The target was HU, a DNA-binding protein from Chloroflexota, whose family helps compact bacterial chromosomes. The site combined a largely hydrophobic surface of helices, strands and loops with several charged side chains. All structures and effects on binding described here were computed, and none has been tested experimentally.

The target sequence was: MTTVSSEKHHSVIGKDELIHQTAARAGLSLKETGKVIDAFTEVVREELARGHEVRLMGFGTWSLRTVAPRKVKSIRGGQQITIPARKRVGFSVGAVLAQAARGQQGRAHGESERQGERRHH

The starting design, a helical minibinder of 66 residues, was: MSDSDRAELVRIFKRLAKRMRPHLKRTGRDTPELRAEADALENATEENVRENTLIAHSLLFILLSS

Modelled complex:
Amino acid sequence: MTTVSSEKHHSVIGKDELIHQTAARAGLSLKETGKVIDAFTEVVREELARGHEVRLMGFGTWSLRTVAPRKVKSIRGGQQITIPARKRVGFSVGAVLAQAARGQQGRAHGESERQGERRHH
Amino acid sequence: MSDSDRAELVRIFKRLAKRMRPHLKRTGRDTPELRAEADALENATEENVRENTLIAHSLLFILLSS
């Protein structure tokens, strides 16, 4: 996270701010909270490396996705280049987390009010 | 994850479980599912602490949701 001269109230908080807010709510020290957060990111990374999904109910699911190979035209020569198949990490937002976004925007209307289309009438 | 990290995380998870229970009651979120997660953290061991890390973050998500 890049903060040059002062903390600003943009839409981005970094790891240090997340640790401070989490520690305050959990009643843990900053050091303890850092260890929990570090352990979490380590476990998520390791499970994805093993090909597993990571699901936190209400929050979301990290999973691996295979992106098919593609042929694109080179900008410089017009030659066709093959971008090989690759793996990417995807994240699927859970209902509780999605509702937080609606509260921020005063969500006026949208299909997302159907809880991410899990239940269609 | 080192042996000393595991022991420390077990202690932290047990403390987190103790703090979560009254919070769940206070916020009206004292459901059987969340109680079971708090129980899992309270009963964490060095052998299962890695799996319990995901449970801990689920409960932290609840604490951070306000």

The binder met the target with its first and third helices. Each round edited the parent sequence, meaning the best design up to that point, and was judged against it.

Round 1 changed threonine 53 to glutamine in the binder's third helix, where the threonine lay against target Ala39, Phe40 and Val43. In this model, the edit appeared to weaken binding, and it was dropped. The variant could not be placed reliably, perhaps because a longer polar side chain fitted this hydrophobic patch poorly.

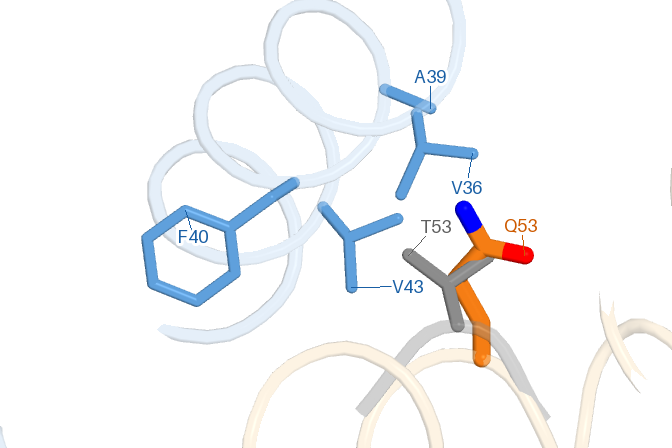
Threonine 53 to glutamine near target Ala39, Phe40 and Val43, with the old side chain gray, the new one orange and target residues blue. Only one of the repeated predictions is pictured each time, with dashes for its possible hydrogen bonds; the text follows the consensus of the predictions, so the two can differ.

Round 2 combined methionine 1 to tyrosine with leucine 9 to alanine. The terminal Met1 only grazed target Ala39, Glu42 and Val43, while first-helix Leu9 rested on Lys35, Val36 and Ala39. The variant was predicted to lose much affinity and was discarded. No dependable binding arrangement emerged. Shortening Leu9 may have left a cavity, though the edits were not separated.

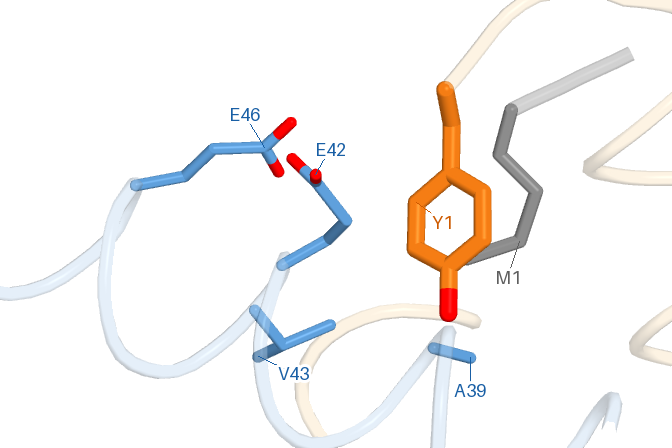
Methionine 1 to tyrosine near target Ala39, Glu42 and Val43.

Round 3 changed histidine 57 to alanine. This third-helix histidine touched target Val36 and Phe40 and hydrogen-bonded to the Val36 backbone. According to the model, the edit likely enhanced binding, and it was kept. Ala57 met target Phe40 and Leu56, while binder Phe61 lost contact with Leu97. Removing a bulky polar ring from hydrophobic surroundings may have been worth more than the hydrogen bond.

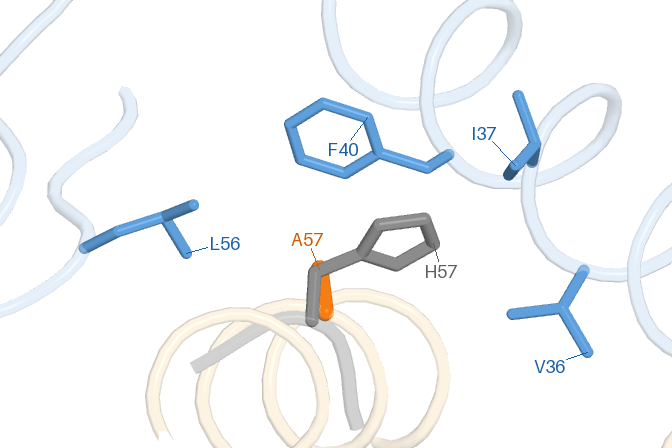
Histidine 57 to alanine near target Val36, Phe40 and Leu56.

Round 4 changed leucine 9 to asparagine, again at the contact with target Lys35, Val36 and Ala39. This binder was predicted to fall far short of the parent sequence and was rejected. Its placement was uncertain. Asparagine, like alanine, offers less nonpolar surface than leucine, which could explain both results.

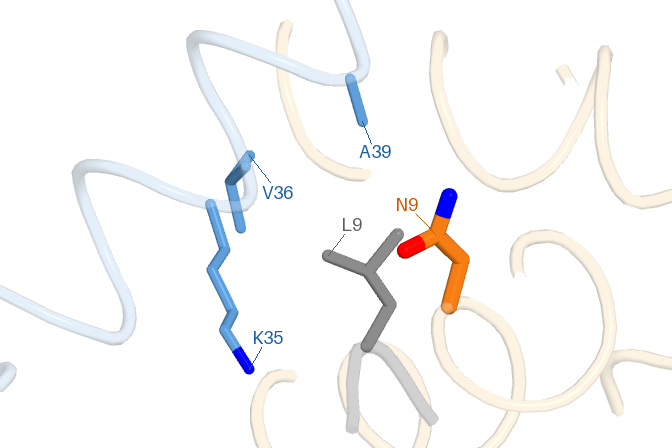
Leucine 9 to asparagine near target Lys35, Val36 and Ala39.

Round 5 changed arginine 50 to phenylalanine. The third-helix arginine formed salt bridges with target Glu46 and Glu47, despite lying near the target's own Arg50. Against the parent sequence, predicted binding was weaker, so the arginine stayed. The ring reached target Val43, which apparently did not repay the lost charge pairing.

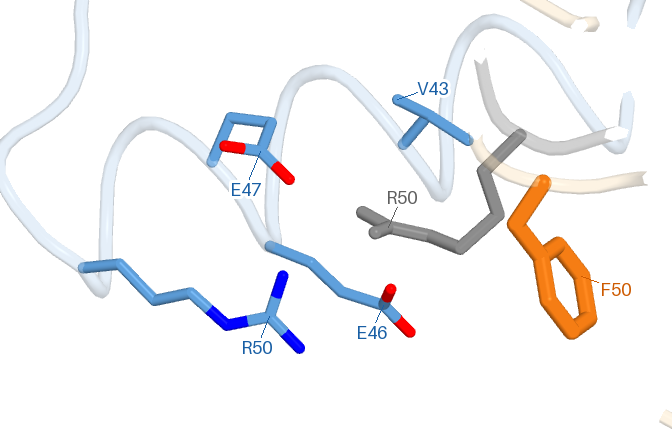
Arginine 50 to phenylalanine near target Val43, Glu46, Glu47 and Arg50.

Round 6 changed glutamate 8 to phenylalanine in the first helix, removing a salt bridge to target Lys35. In this model, binding appeared no better or worse, and the edit was set aside. Phe8 lay along target Lys31, Glu32 and Lys35, while binder Arg19 lost contact with Gly27. The new packing may have offset the losses.

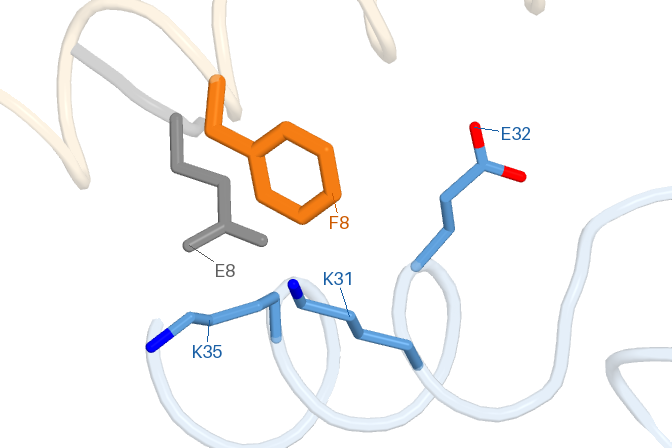
Glutamate 8 to phenylalanine near target Lys31, Glu32 and Lys35.

Round 7 changed isoleucine 12 to lysine, where the first helix pressed on target Leu28 and Glu32. The variant was expected to lose a great deal of affinity and was dropped. The model found no trustworthy placement. Even with a glutamate nearby, partly burying a charge was probably costly.

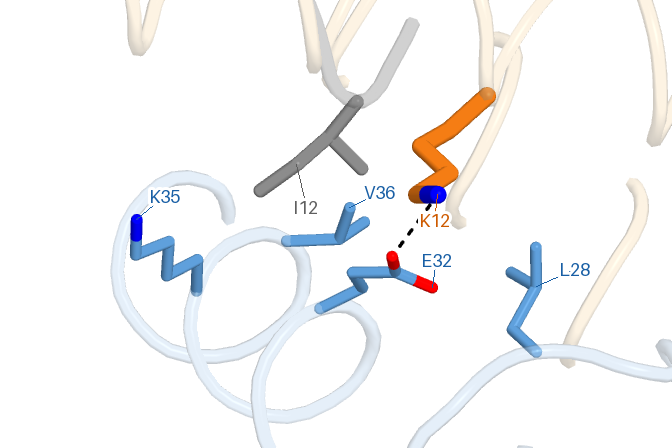
Isoleucine 12 to lysine near target Leu28, Glu32 and Val36.

Round 8 changed leucine 63 to alanine. Near the end of the third helix, the leucine touched target Ala26 and made a backbone hydrogen bond to Arg25. The model indicated that the edit likely improved binding, and it was carried forward. Ala63 packed against both residues without that bond. Binder Ile12 shifted from Leu28 to Lys35, Leu16 picked up Leu28, and Leu60 reached Val36, suggesting that the smaller side chain let both helices settle differently.

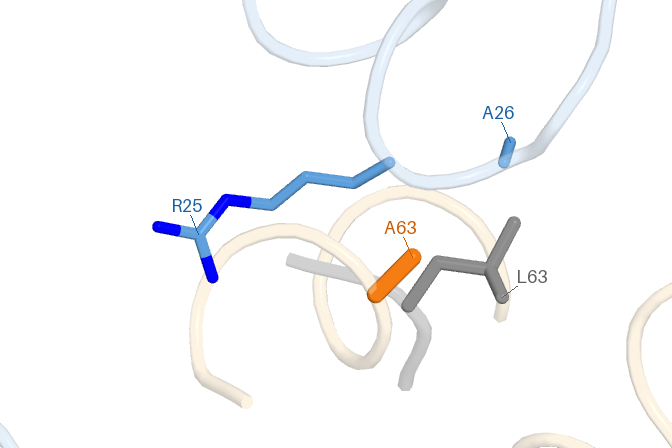
Leucine 63 to alanine near target Arg25 and Ala26.

Round 9 changed isoleucine 62 to phenylalanine at a third-helix position that just brushed target Val96. This binder roughly matched the parent sequence in predicted affinity and was not kept. The ring only skimmed target Met57, with which binder Glu33 lost contact, so the added bulk seemed to find little use.

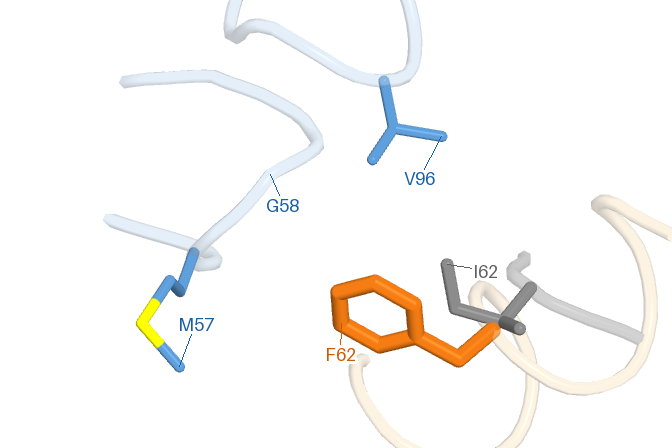
Isoleucine 62 to phenylalanine near target Met57 and Val96.

Round 10 paired arginine 15 to lysine with leucine 54 to isoleucine. First-helix Arg15 touched target Leu28 and formed a salt bridge with Glu32, while third-helix Leu54 contacted Phe40, Val43, Val54 and Leu56. The pair outperformed the parent sequence in predicted binding, and both edits were adopted. Lys15 preserved the arginine's interactions, whereas Ile54 retained only Val43. These contacts did not explain the gain, and neither edit could be credited alone.

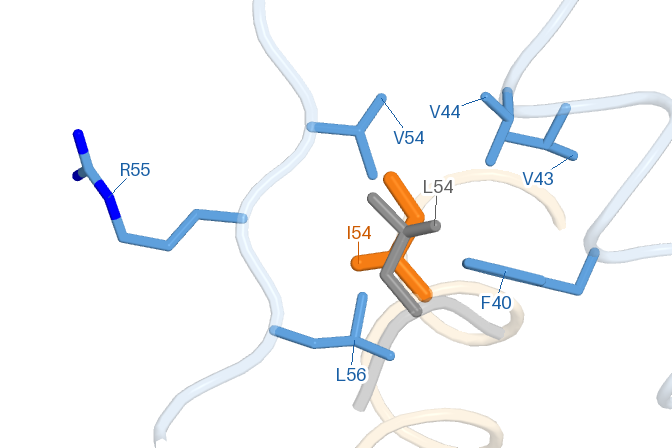
Leucine 54 to isoleucine near target Phe40, Val43, Val54 and Leu56.

Round 11 changed serine 58 to arginine, replacing a third-helix residue in faint contact with target Leu56. Modeled binding appeared essentially unchanged, so the serine stayed. Arg58 reached target Met57, and binder Met1 gained a backbone hydrogen bond to Glu42, but these contacts were perhaps too peripheral to matter.

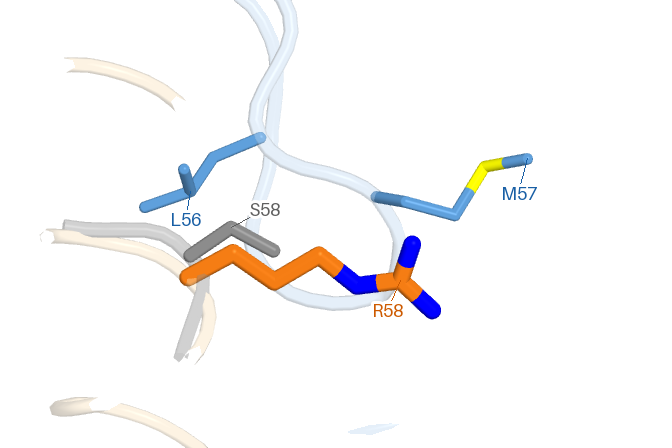
Serine 58 to arginine near target Leu56 and Met57.

Round 12 changed lysine 15 to methionine, beside target Leu28 and the lysine's salt-bridge partner, Glu32. The variant was predicted to lose affinity and was rejected. Met15 held only Leu28, while binder Leu64 gained packing on Arg25 and Ala63 left Ala26. Since arginine and lysine both paired with Glu32, the missing positive charge was the likely cause.

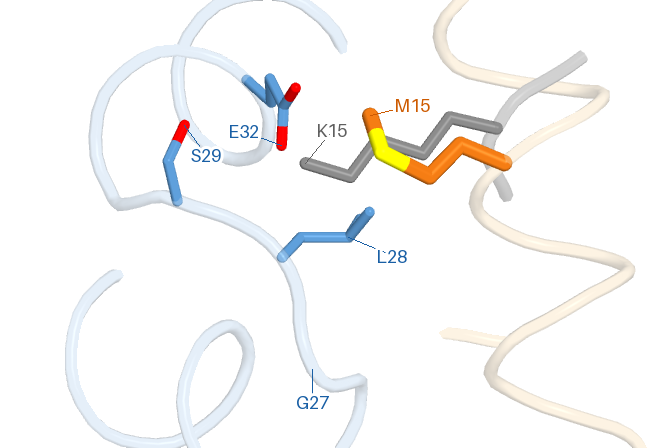
Lysine 15 to methionine near target Leu28 and Glu32.

Round 13 changed arginine 29 to glutamine in a binder loop with no lasting target contact. By the model's account, this likely had no effect on binding, and it was left out. The glutamine also stayed clear of the target, although binder Arg50 gained contact with Val43 and Leu64 packed against Arg25.

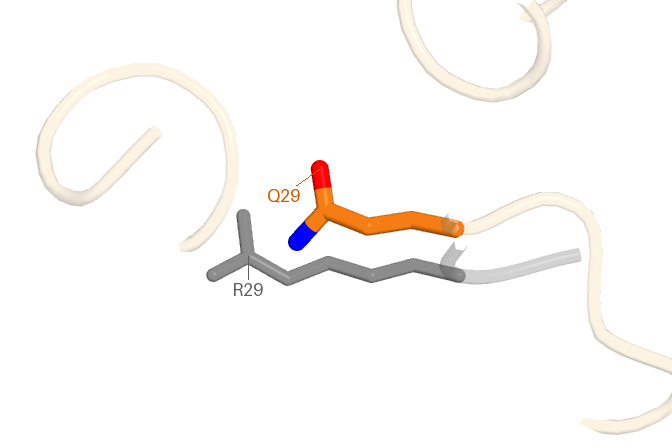
Arginine 29 to glutamine, with no target residue close enough to show.

Round 14 changed alanine 7 to lysine at a first-helix position away from the interface. This binder was predicted to match the parent sequence, which was retained. The lysine likewise found no steady partner on the target.

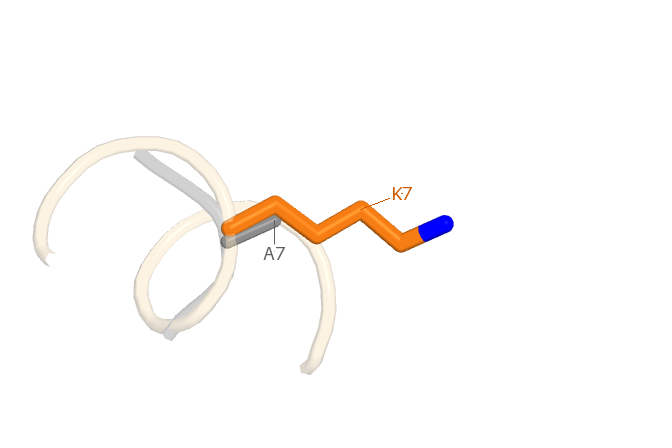
Alanine 7 to lysine, with no target residue close enough to show.

Round 15 changed glutamate 37 to lysine in the second helix, in marginal contact with target Met57. Predicted binding stood level with the parent sequence, and the edit was not adopted. The lysine was equally marginal, suggesting that charge mattered little here.

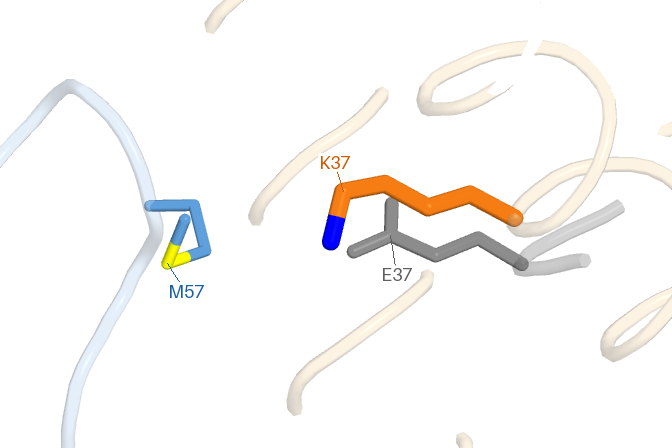
Glutamate 37 to lysine near target Met57.

Round 16 combined glutamate 33 to leucine with alanine 56 to asparagine. Second-helix Glu33 grazed target Met57, and third-helix Ala56 grazed Val36. In this model, the pair appeared to impair binding and was dropped. Leu33 packed on Met57, Asn56 remained a light contact, and binder Leu64 packed against Arg25. However, binder Ile12, Leu16 and Leu60 lost their respective contacts with Lys35, Leu28 and Thr22. Either edit might have unsettled the helices.

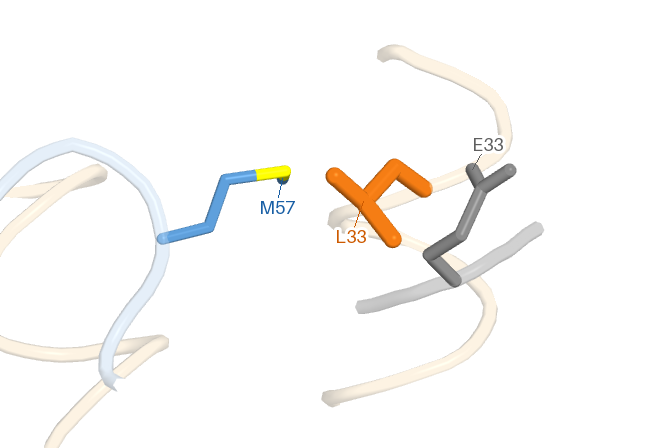
Glutamate 33 to leucine near target Met57.

Round 17 combined glutamate 33 to lysine with serine 65 to methionine, replacing residues that brushed target Met57 and Val96, respectively. The variant was expected to keep about the same affinity and was not pursued. Lys33 packed on Met57, and Met65, at the third helix's end, skimmed Arg25, Val96, Leu97 and Ala100. Binder Phe61 left Val96 and Leu64 left Thr22, possibly canceling any gain.

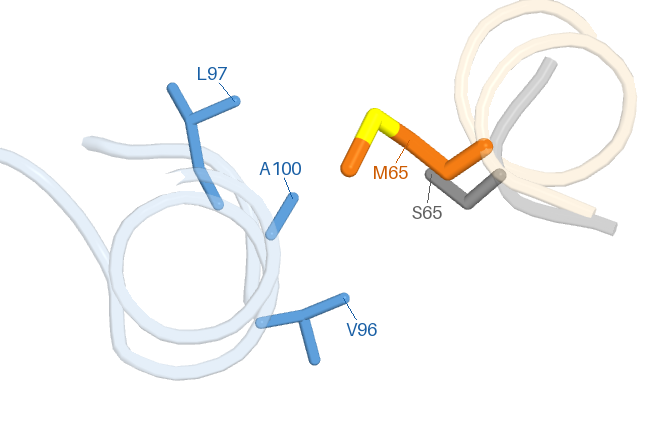
Serine 65 to methionine near target Val96, Leu97 and Ala100.

Round 18 changed leucine 64 to glutamate. This third-helix leucine rested on target Gln21 and Thr22, with a backbone hydrogen bond to Arg25. The model suggested that the edit likely diminished binding, and it was rejected. Glu64 kept that bond and lay against Arg25, but formed no salt bridge and gave up Gln21 and Thr22. Binder Phe61 traded Gly58 and Val96 for Leu56, Ala63 left Ala26, and Arg50 reached Val43. The leucine's nonpolar bulk had probably helped seat this end of the helix.

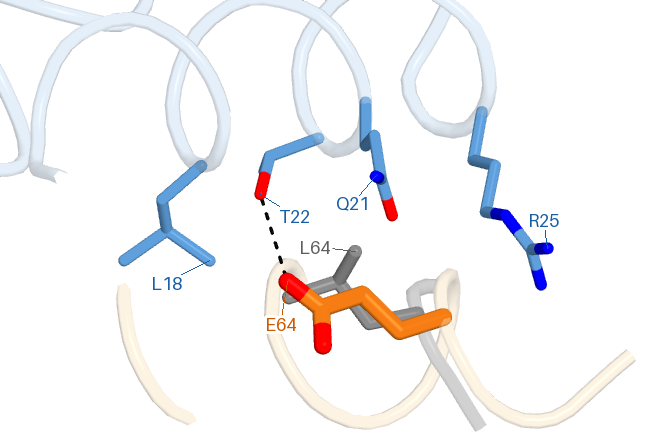
Leucine 64 to glutamate near target Gln21, Thr22 and Arg25.

The best design overall came from round 10 and carried arginine 15 to lysine, leucine 54 to isoleucine, histidine 57 to alanine and leucine 63 to alanine. It was predicted to bind far better than the starting design, with a confidently modeled interface.

Its sequence was: MSDSDRAELVRIFKKLAKRMRPHLKRTGRDTPELRAEADALENATEENVRENTIIAASLLFIALSS

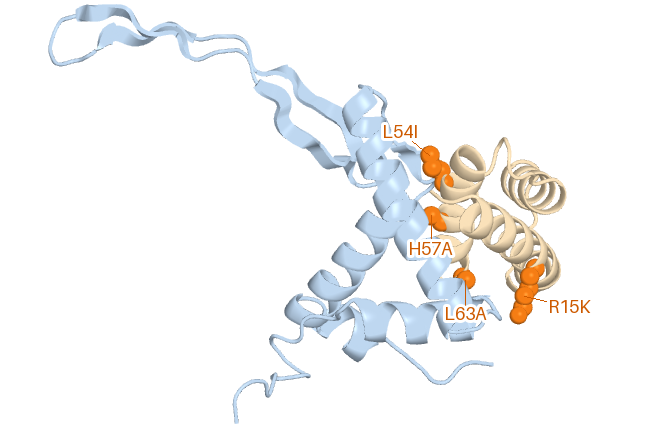
The final complex, with the target pale blue, the binder pale orange and side chains that differ from the start shown as orange spheres.

The predictions favored hydrophobic side chains at binder positions 9, 12 and 64, facing the target around Val36, Glu32 and Thr22, respectively. They favored compact residues along the third helix: threonine at 53 and alanine at 57 against target Phe40, and alanine at 63 against Ala26. Binder Leu16, Leu60 and Phe61 completed the nonpolar surface but were never varied, and Ile54 was tested only alongside Lys15. Positive charge was preferred at 15, opposite target Glu32, and at 50, opposite Glu46 and Glu47. The changes to avoid were polar or charged replacements at 9, 12 and 64, a longer polar residue at 53, and loss of either positive charge. Edits at the fringe, including those that added contact with target Met57, brought no predicted benefit.